Reshaping a nanobody against an ASCH protein

A leucine sits at the very end of the target's chain, a greasy side chain at the tip of an acidic tail. The target is an ASC-1-like (ASCH) protein from Actinomycetes, and the site combines that tail with a helix near the other end of the chain, a short stretch of strand and nearby loops. The binder is a nanobody. All structures here are computed, as is every verdict on whether a change strengthens, weakens or maintains binding; nothing is measured.

Target sequence: MNLYRRYFDLVAAGRKSIEVRVQYPKLRRLKAGDHIRFTCGRDSVLTRVKRVSRYSSFEKMFDAEGPSKVDPDSPRDQQLINIRRIYGPEKEALGVLAIEISLVSSADPDL

Starting nanobody: EVQLVESGGGVVQPGRSLRLSCAASGFSIKYYRMHWVRQAPGKGLEWIGNINQNGNTNYNPSLKSLVTISRDDSTNTLYLQMNSLRAEDTAIYYCARPIAGVPNPRLTRKDFYWGKGTLVTVSS

Here is the predicted structure of the unmutated complex.
């Protein structure tokens, strides 16, 4: 799954524990124990799904999950504006997924 | 787009000190392990050291007493302080960041993002 650079860096640093998506048909079977590889340019990071929760709106998702778990450096209202620009209202109506992820640890050797 | 730009190179006399900078853009250095590497004329790449996400440093044992790596997260800038420079320290100095998701990265062009380098010449 591709991420914008800001969100990729937060996932890779372990600072973002919740990824937000709309419920496309391909995501309906996503469950705890599944793996997601996120990509940004030449970078990638492997994660494991801990939980998938569903919401009727981005507002309800942010209020239930806490906006800091999605982006610790952005306030709730700005995150809401940004994610509605990405998806739009027709996509939000499909349903909102909160995907809790953890890093699959990789070595970061000194060389 | 990930970019690294080194600066601060030039001609210096033996025994003097020099501070190099690496301006990073297209990512935040606070989330990544950052490296300094050099290449003397006609030689291979030599690892100088790194600084990790927690600010801890590791150095090439042969250079440990001569170099200090630091960073400023607010300016997205990596630094290399070099002291007691010798003629053999003449090299192109690069900053580098490992490409995420590469297992066991080796000191090669393909496993890292690289700057263009800055030339340091120690005249003797």

Residues are numbered sequentially along each chain, without an antibody numbering scheme. At the start, the nanobody's CDR1 loop lies against the target's helix around Asp9, CDR3 meets the strand at Asp43 and Ser44, and framework and loop residues surround the tail ending in Leu111. Each round alters the template, meaning the best design so far.

Round 1 makes the change Asn58His in CDR2, where the asparagine only grazes the target's Asp110. The change is predicted to be harmless but no help, so the template stays. Histidine finds no lasting partner, and there is probably little to lose in so faint a contact.

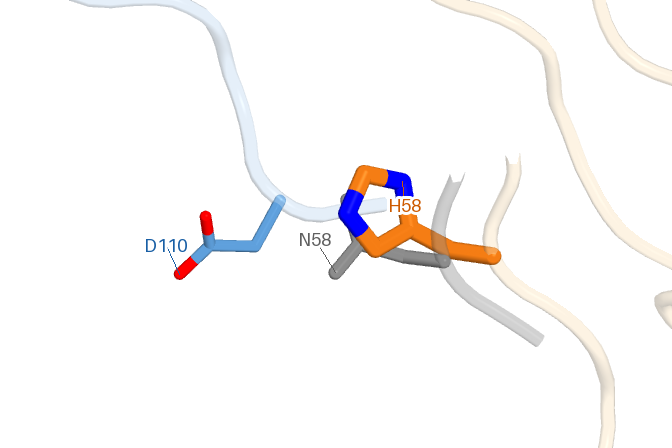
Asn58His beside the target's Asp110, with the old side chain in gray, the new one in orange and target residues in blue. Dashes in these pictures mark polar contacts in a single prediction; the text counts only contacts that most of the models share.

Round 2 tries Phe112Asp in CDR3, replacing a ring that rests against the target's Leu111. Predicted binding is about the same, and the change is not kept. The aspartate just reaches the target's Arg42. Contacts shift elsewhere: the nanobody's Ser28 gains a backbone hydrogen bond to target Asp9, for instance, while its Arg33 loses a salt bridge to target Asp108. Gains and losses may cancel.

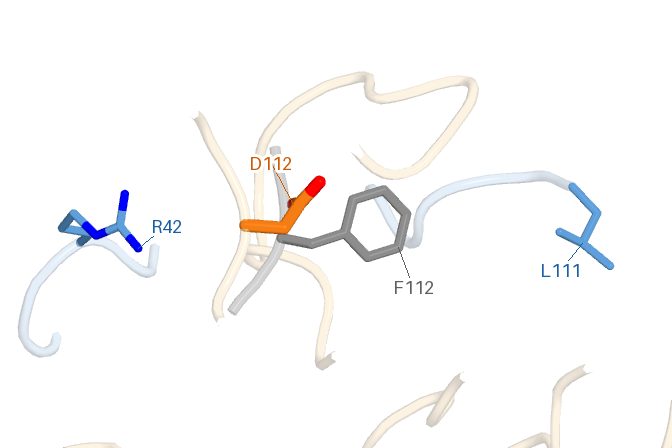
Phe112Asp with the target's Arg42 and Leu111.

In round 3, Leu107Phe enlarges a CDR3 residue that brushes the target's Leu111. The variant is predicted to bind about equally well and is set aside. The phenylalanine does settle against Leu111, so a snugger hydrophobic contact here apparently adds little.

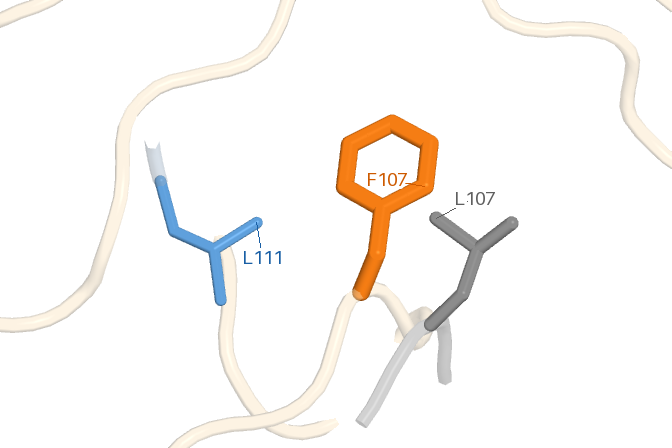
Leu107Phe with the target's Leu111.

Round 4 brings Gly26Glu to CDR1, at a glycine in slight contact with the target's Arg5. It is predicted to be neutral, leaving the template as it is. Despite its opposite charge, the glutamate hardly engages the arginine and forms no salt bridge.

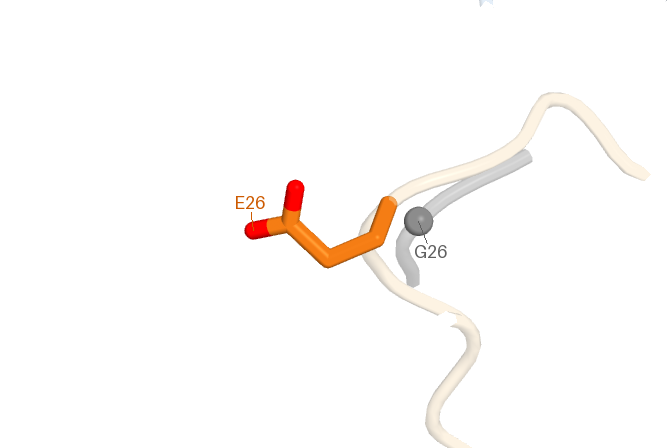
Gly26Glu, with no target residue close enough to be drawn.

Round 5 tests Tyr32Val in CDR1, where the tyrosine lies against the target's Asp9 and hydrogen-bonds to it. The result is a far poorer predicted binder, which cannot be placed reliably on the target. Valine is short and has no side-chain donor, so it probably supplies neither interaction.

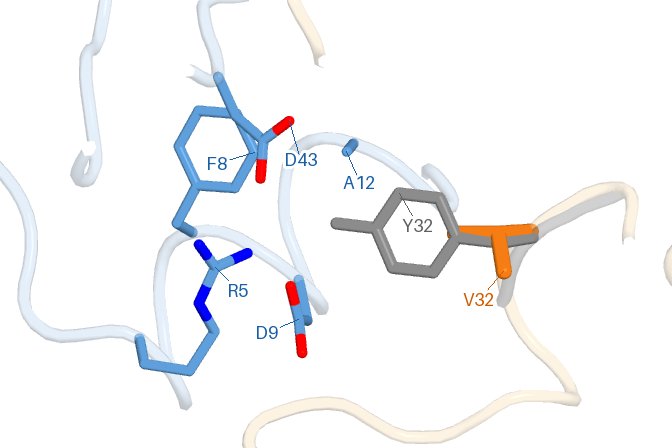
Tyr32Val laid onto the earlier design's pose, with the target's Arg5, Phe8, Asp9, Ala12 and Asp43.

Round 6 combines Tyr31Arg + Phe112Thr + Tyr113Gln. In CDR1, Tyr31 covers the target's Asp9 and Ala13 and hydrogen-bonds to its Arg15 and Asp73. In CDR3, Phe112 meets target Leu111, while Tyr113 leans on target Arg42 and Asp43 and hydrogen-bonds to the latter. The set is predicted to impair binding severely, and no dependable arrangement emerges. Stripping aromatic rings from across the interface is a plausible cause, though no single change can be blamed.

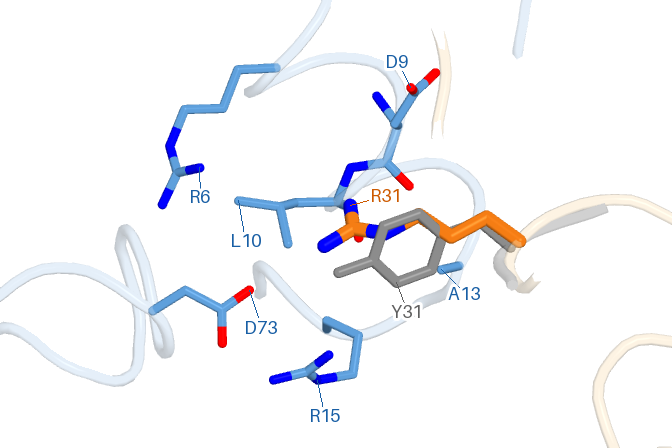
Tyr31Arg laid onto the earlier design's pose, near the target's Asp9, Ala13, Arg15 and Asp73.

Round 7 makes Arg33Leu + Ala100Tyr + Tyr113Gln. Arg33 in CDR1 forms salt bridges with the target's Asp108 and Asp110. Ala100 in CDR3 nestles against target Phe8 and Asp43, its backbone hydrogen-bonded to Asp43 and Ser44, and Tyr113 holds target Arg42 and Asp43. This variant is predicted to bind much worse, and its position is uncertain. Lost charge pairing, crowding at the strand and the missing ring at 113 could each contribute.

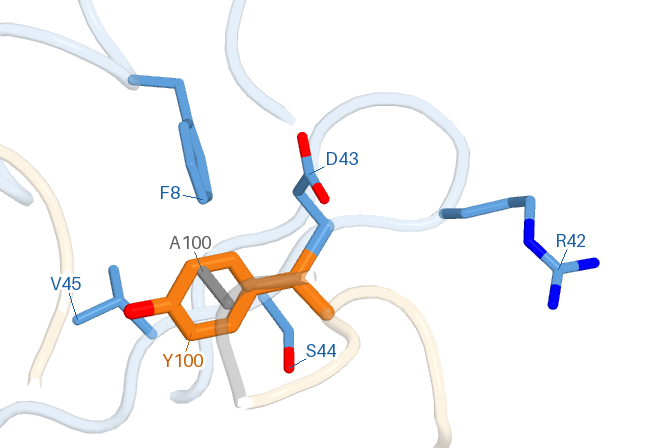
Ala100Tyr with the target's Phe8, Arg42, Asp43, Ser44 and Val45.

Round 8 joins Gly26Asp + Tyr31Leu + Tyr113Gln, altering the glycine near target Arg5 and the tyrosines that face the target's helix and strand. The combination is predicted to be harmful. Leu31 still touches target Asp9 but gives up Ala13 and the hydrogen bonds to Arg15 and Asp73. Gln113 bonds to target Arg42 but loses Asp43, and the nanobody's Asp26 stays on the margin. The lost tyrosine contacts are the likeliest cost.

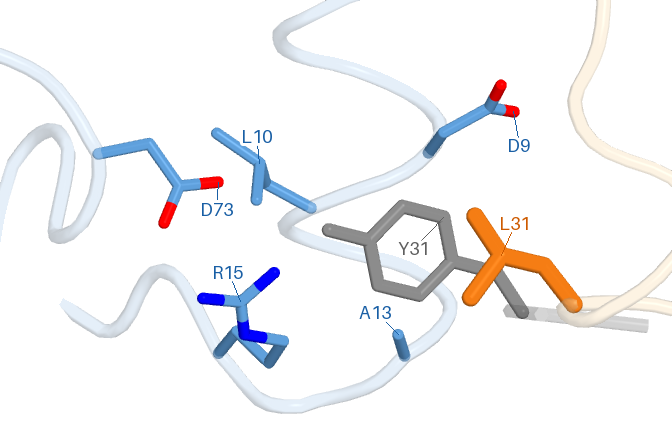
Tyr31Leu with the target's Asp9, Leu10, Ala13, Arg15 and Asp73.

Round 9 alters CDR3 with Ile99Pro + Ala100Val + Lys110Glu. The side chain of Ile99 and the backbone of Lys110 both contact the target's Arg42, while Ala100 sits against the strand. Binding is predicted to be far worse, with no trustworthy model of the complex. Proline beside a branched valine may distort the segment that pairs with the strand, but the changes cannot be separated.

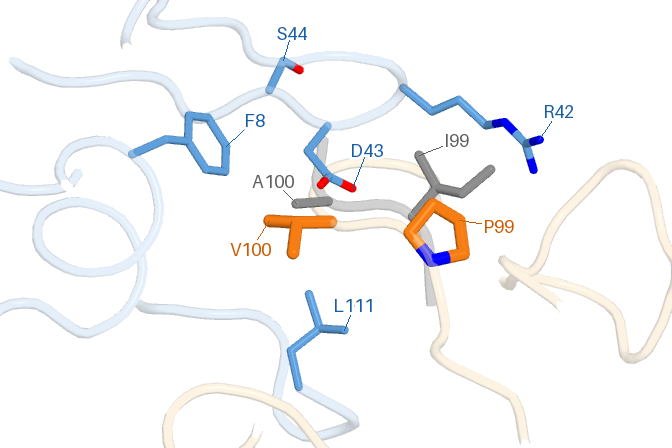
Ala100Val and Ile99Pro with the target's Phe8, Arg42, Asp43, Ser44 and Leu111.

Round 10 tries Ala100Leu + Val102Pro + Thr108Asn, also in CDR3. Of the old residues only Ala100 has steady partners, the target's Phe8, Asp43 and Ser44. This is a much poorer predicted binder, without a reliable placement. Suspicion falls on the bulkier leucine, although proline can reshape a loop without touching the target.

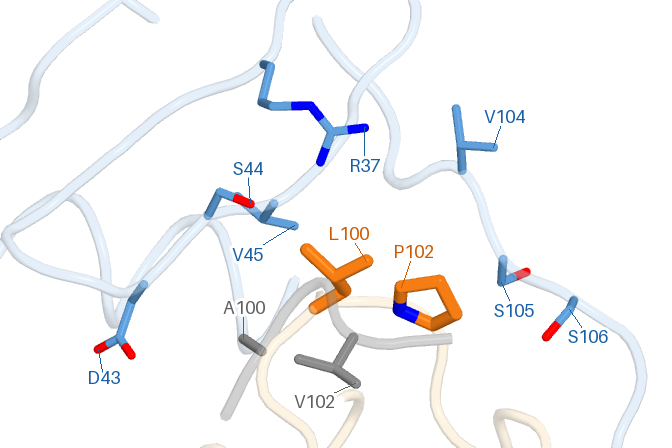
Ala100Leu and Val102Pro with target residues including Arg37, Asp43, Ser44 and Val45.

In round 11, Tyr32Lys replaces the CDR1 tyrosine that rests on and bonds to the target's Asp9. The change is predicted to be very harmful, and the complex has no convincing geometry. Lysine could in principle pair with aspartate, but taken with the valine result, this suggests that charge cannot substitute for a ring here.

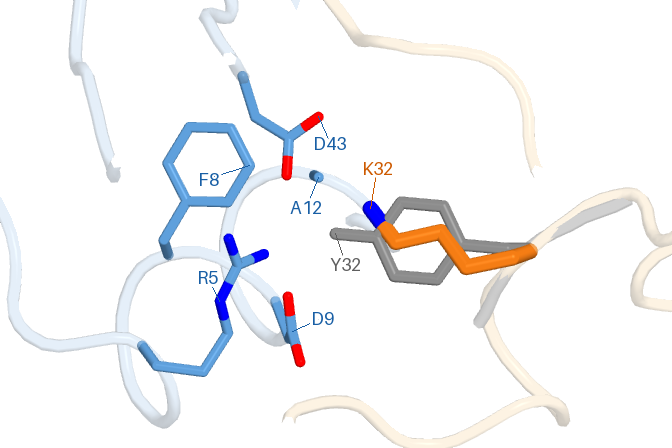
Tyr32Lys laid onto the earlier design's pose, with the target's Arg5, Phe8, Asp9, Ala12 and Asp43.

In round 12, Tyr32Trp replaces the same partner of target Asp9. It is predicted to improve binding, and the variant becomes the template. Tryptophan keeps the hydrogen bond to Asp9 and spreads onto the target's Phe8 and Ala12. Nearby, the nanobody's Lys30 gains a salt bridge to target Asp73, and its Tyr31 loses the bond to target Arg15. The indole probably helps by covering more of the helix while still offering a donor.

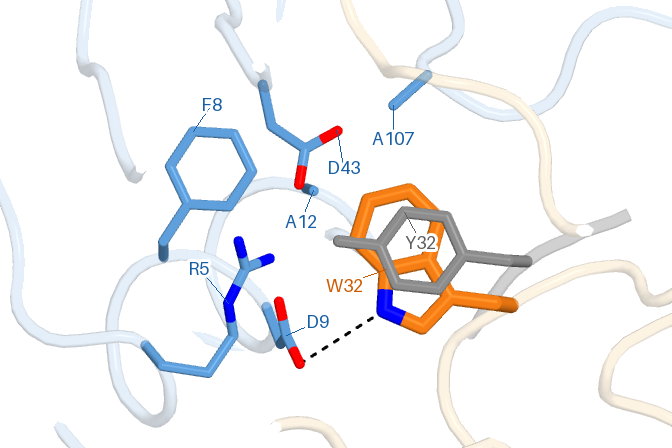
Tyr32Trp with target residues including Phe8, Asp9 and Ala12.

Round 13 tests Phe112Gln, removing the CDR3 ring beside the target's Leu111. The variant is predicted to bind worse than the Trp32 template. Glutamine leaves Leu111 and only skims target Arg42, while the nanobody's Trp32 loses its bond to target Asp9 and its Lys30 loses the new salt bridge. Since aspartate is tolerated here on the earlier template, ring loss alone is an incomplete explanation; the distant shifts may matter.

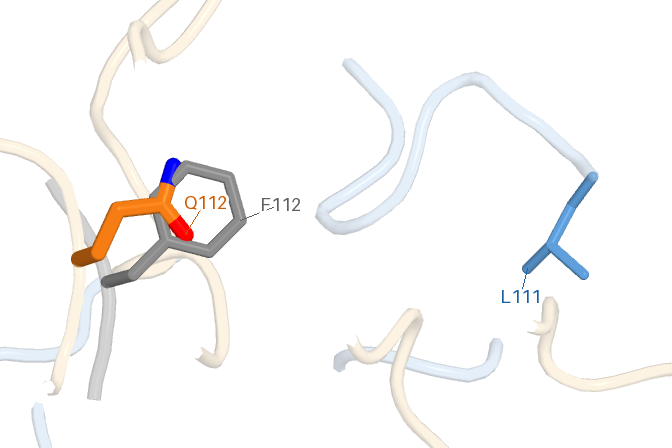
Phe112Gln with the target's Leu111.

Round 14 combines Ile99Met + Arg109Gly + Tyr113Leu in CDR3. Ile99 lies against the target's Arg42, Arg109 grazes it, and Tyr113 both touches and hydrogen-bonds to Arg42 and Asp43. Together the changes are predicted to impair binding greatly, leaving no credible placement. They may undo the grip around target Arg42, and glycine may also loosen the loop.

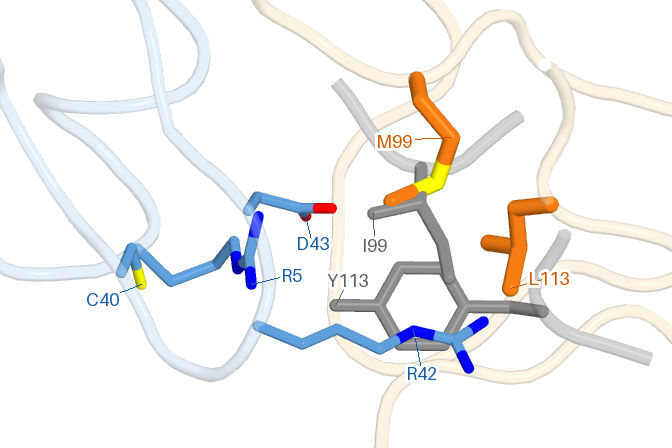
Tyr113Leu and Ile99Met with the target's Arg5, Cys40, Arg42 and Asp43.

Round 15 makes Pro98Thr near the base of CDR3, where proline has only a glancing contact with the target's Asp43. This is a better predicted binder, so the template now carries Thr98 along with Trp32. Threonine itself only brushes target Asp43 and Asp108. Elsewhere, the backbones of the nanobody's Gly26 and Ser28 bond to target Arg5 and Asp9 respectively, and Trp32 reaches target Asp108, though framework Trp47 loses target Leu111. Releasing proline's backbone constraint may let the loops seat more comfortably.

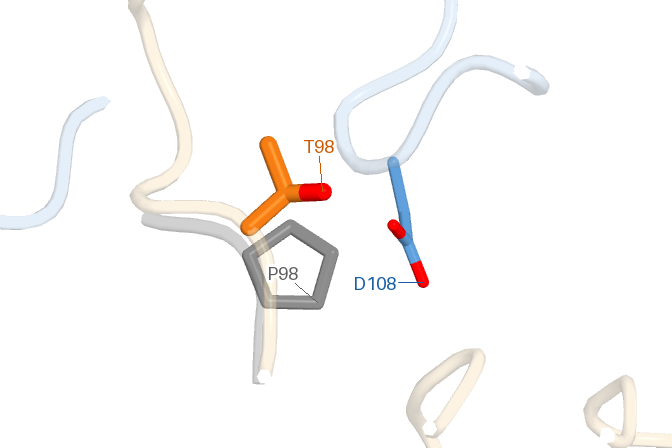
Pro98Thr with the target's Asp108.

Round 16 tries Trp32Tyr + Gln53Asn + Ala100Val. Trp32 spans the target's Phe8, Asp9, Ala12 and Asp108, Gln53 in CDR2 just reaches target Ala13, and Ala100 pairs with the strand. The variant is predicted to bind far worse. Tyr32 retains only target Asp9, and Asn53 has no stable partner. Val100 keeps the backbone bonds and adds target Ala107. These contacts do not explain so large a drop, though strain around the valine is possible.

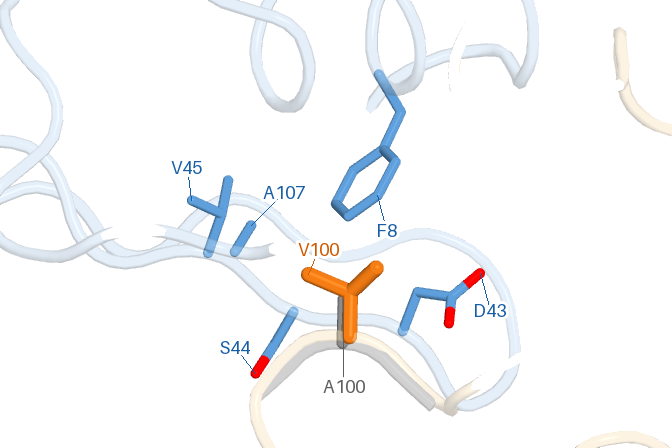
Ala100Val with the target's Phe8, Asp43, Ser44, Val45 and Ala107.

Round 17 tries Phe27Tyr + Ile29Phe + Trp32Tyr, all in CDR1. Phe27 rests against the target's Arg5, Ile29 has no regular target contact, and Trp32 spans the helix and target Asp108. The set is predicted to be helpful and passes whole into the template. Tyr27 stays on target Arg5, Phe29 still has no partner, and Tyr32 narrows to target Asp9. The nanobody's Ser28 gains close contact and further hydrogen bonding with Asp9, and its Tyr31 regains the bond to target Arg15, while its Gly26 and Arg33 lose bonds to target Arg5 and Asp108 respectively. A resettled CDR1 may outweigh the smaller ring at 32, but no change can be credited alone.

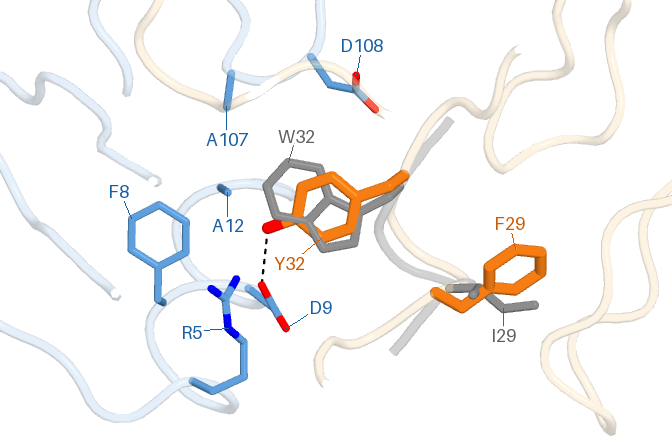
Trp32Tyr and Ile29Phe with target residues including Arg5, Phe8, Asp9, Ala12 and Asp108.

Round 18 tests Ala100Pro, at the CDR3 alanine that fits against the target's Phe8 and Asp43 and bonds through its backbone to Asp43 and Ser44. It is predicted to be very harmful and is dropped. Proline keeps the side-chain contacts and adds target Ala107, but the backbone bonds vanish. Its lack of an amide hydrogen is a likely cause, and the other replacements here hint that extra bulk is also unwelcome.

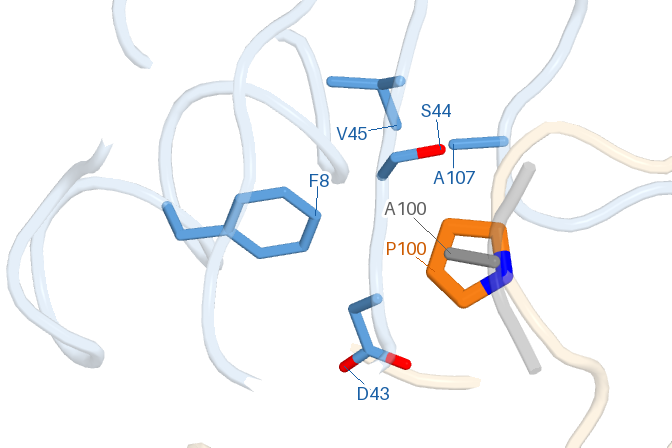
Ala100Pro with the target's Phe8, Asp43, Ser44, Val45 and Ala107.

The best design overall is the template from round 17, a far better predicted binder than the start, with a confidently modelled interface. It carries Phe27Tyr + Ile29Phe + Pro98Thr, and position 32 is back to its original tyrosine.

Final nanobody: EVQLVESGGGVVQPGRSLRLSCAASGYSFKYYRMHWVRQAPGKGLEWIGNINQNGNTNYNPSLKSLVTISRDDSTNTLYLQMNSLRAEDTAIYYCARTIAGVPNPRLTRKDFYWGKGTLVTVSS

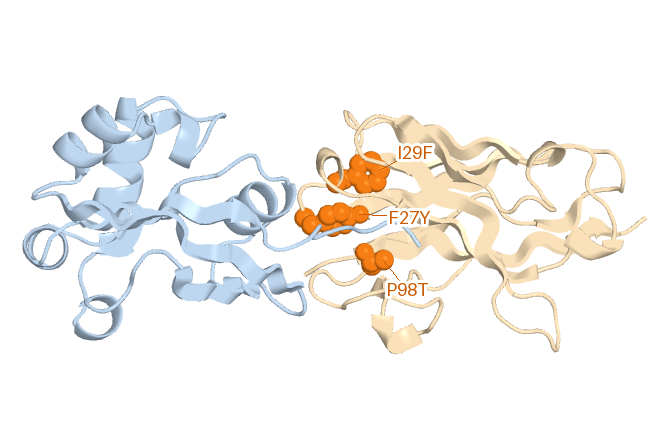
The whole final complex, with the target in pale blue, the nanobody in pale orange and side chains that differ from the start as orange spheres.

Along the target's helix, the predictions favor an aromatic CDR1 that offers hydrogen bonds to Asp9. Nanobody position 32 wants a ring with a donor, tyrosine or tryptophan, and valine and lysine are to be avoided. Ser28 and Tyr31 support this patch, while Tyr27 and Phe29 are favored as part of a combination.

At the strand, the predictions favor a small alanine at nanobody position 100, its backbone and that of Gly101 free to pair with target Ser44. Threonine is preferred to proline at 98, and the nanobody's Arg97, Ile99 and Tyr113 supply charge and packing around target Arg42 and Asp43. Every variant replacing Ala100 or Tyr113 is a poorer predicted binder, so both are best retained, although only Ala100Pro is tested alone.

At the tail, the favored design meets target Asp110 with the positive Arg33 and the polar Asn50 and Asn58, bonds Thr98 to target Asp108, and surrounds target Leu111 with the rings of His35, Trp47 and Phe112. Glutamine at nanobody position 112 is disfavored, and neither an extra ring at 107 nor a glutamate at 26 brings a predicted gain.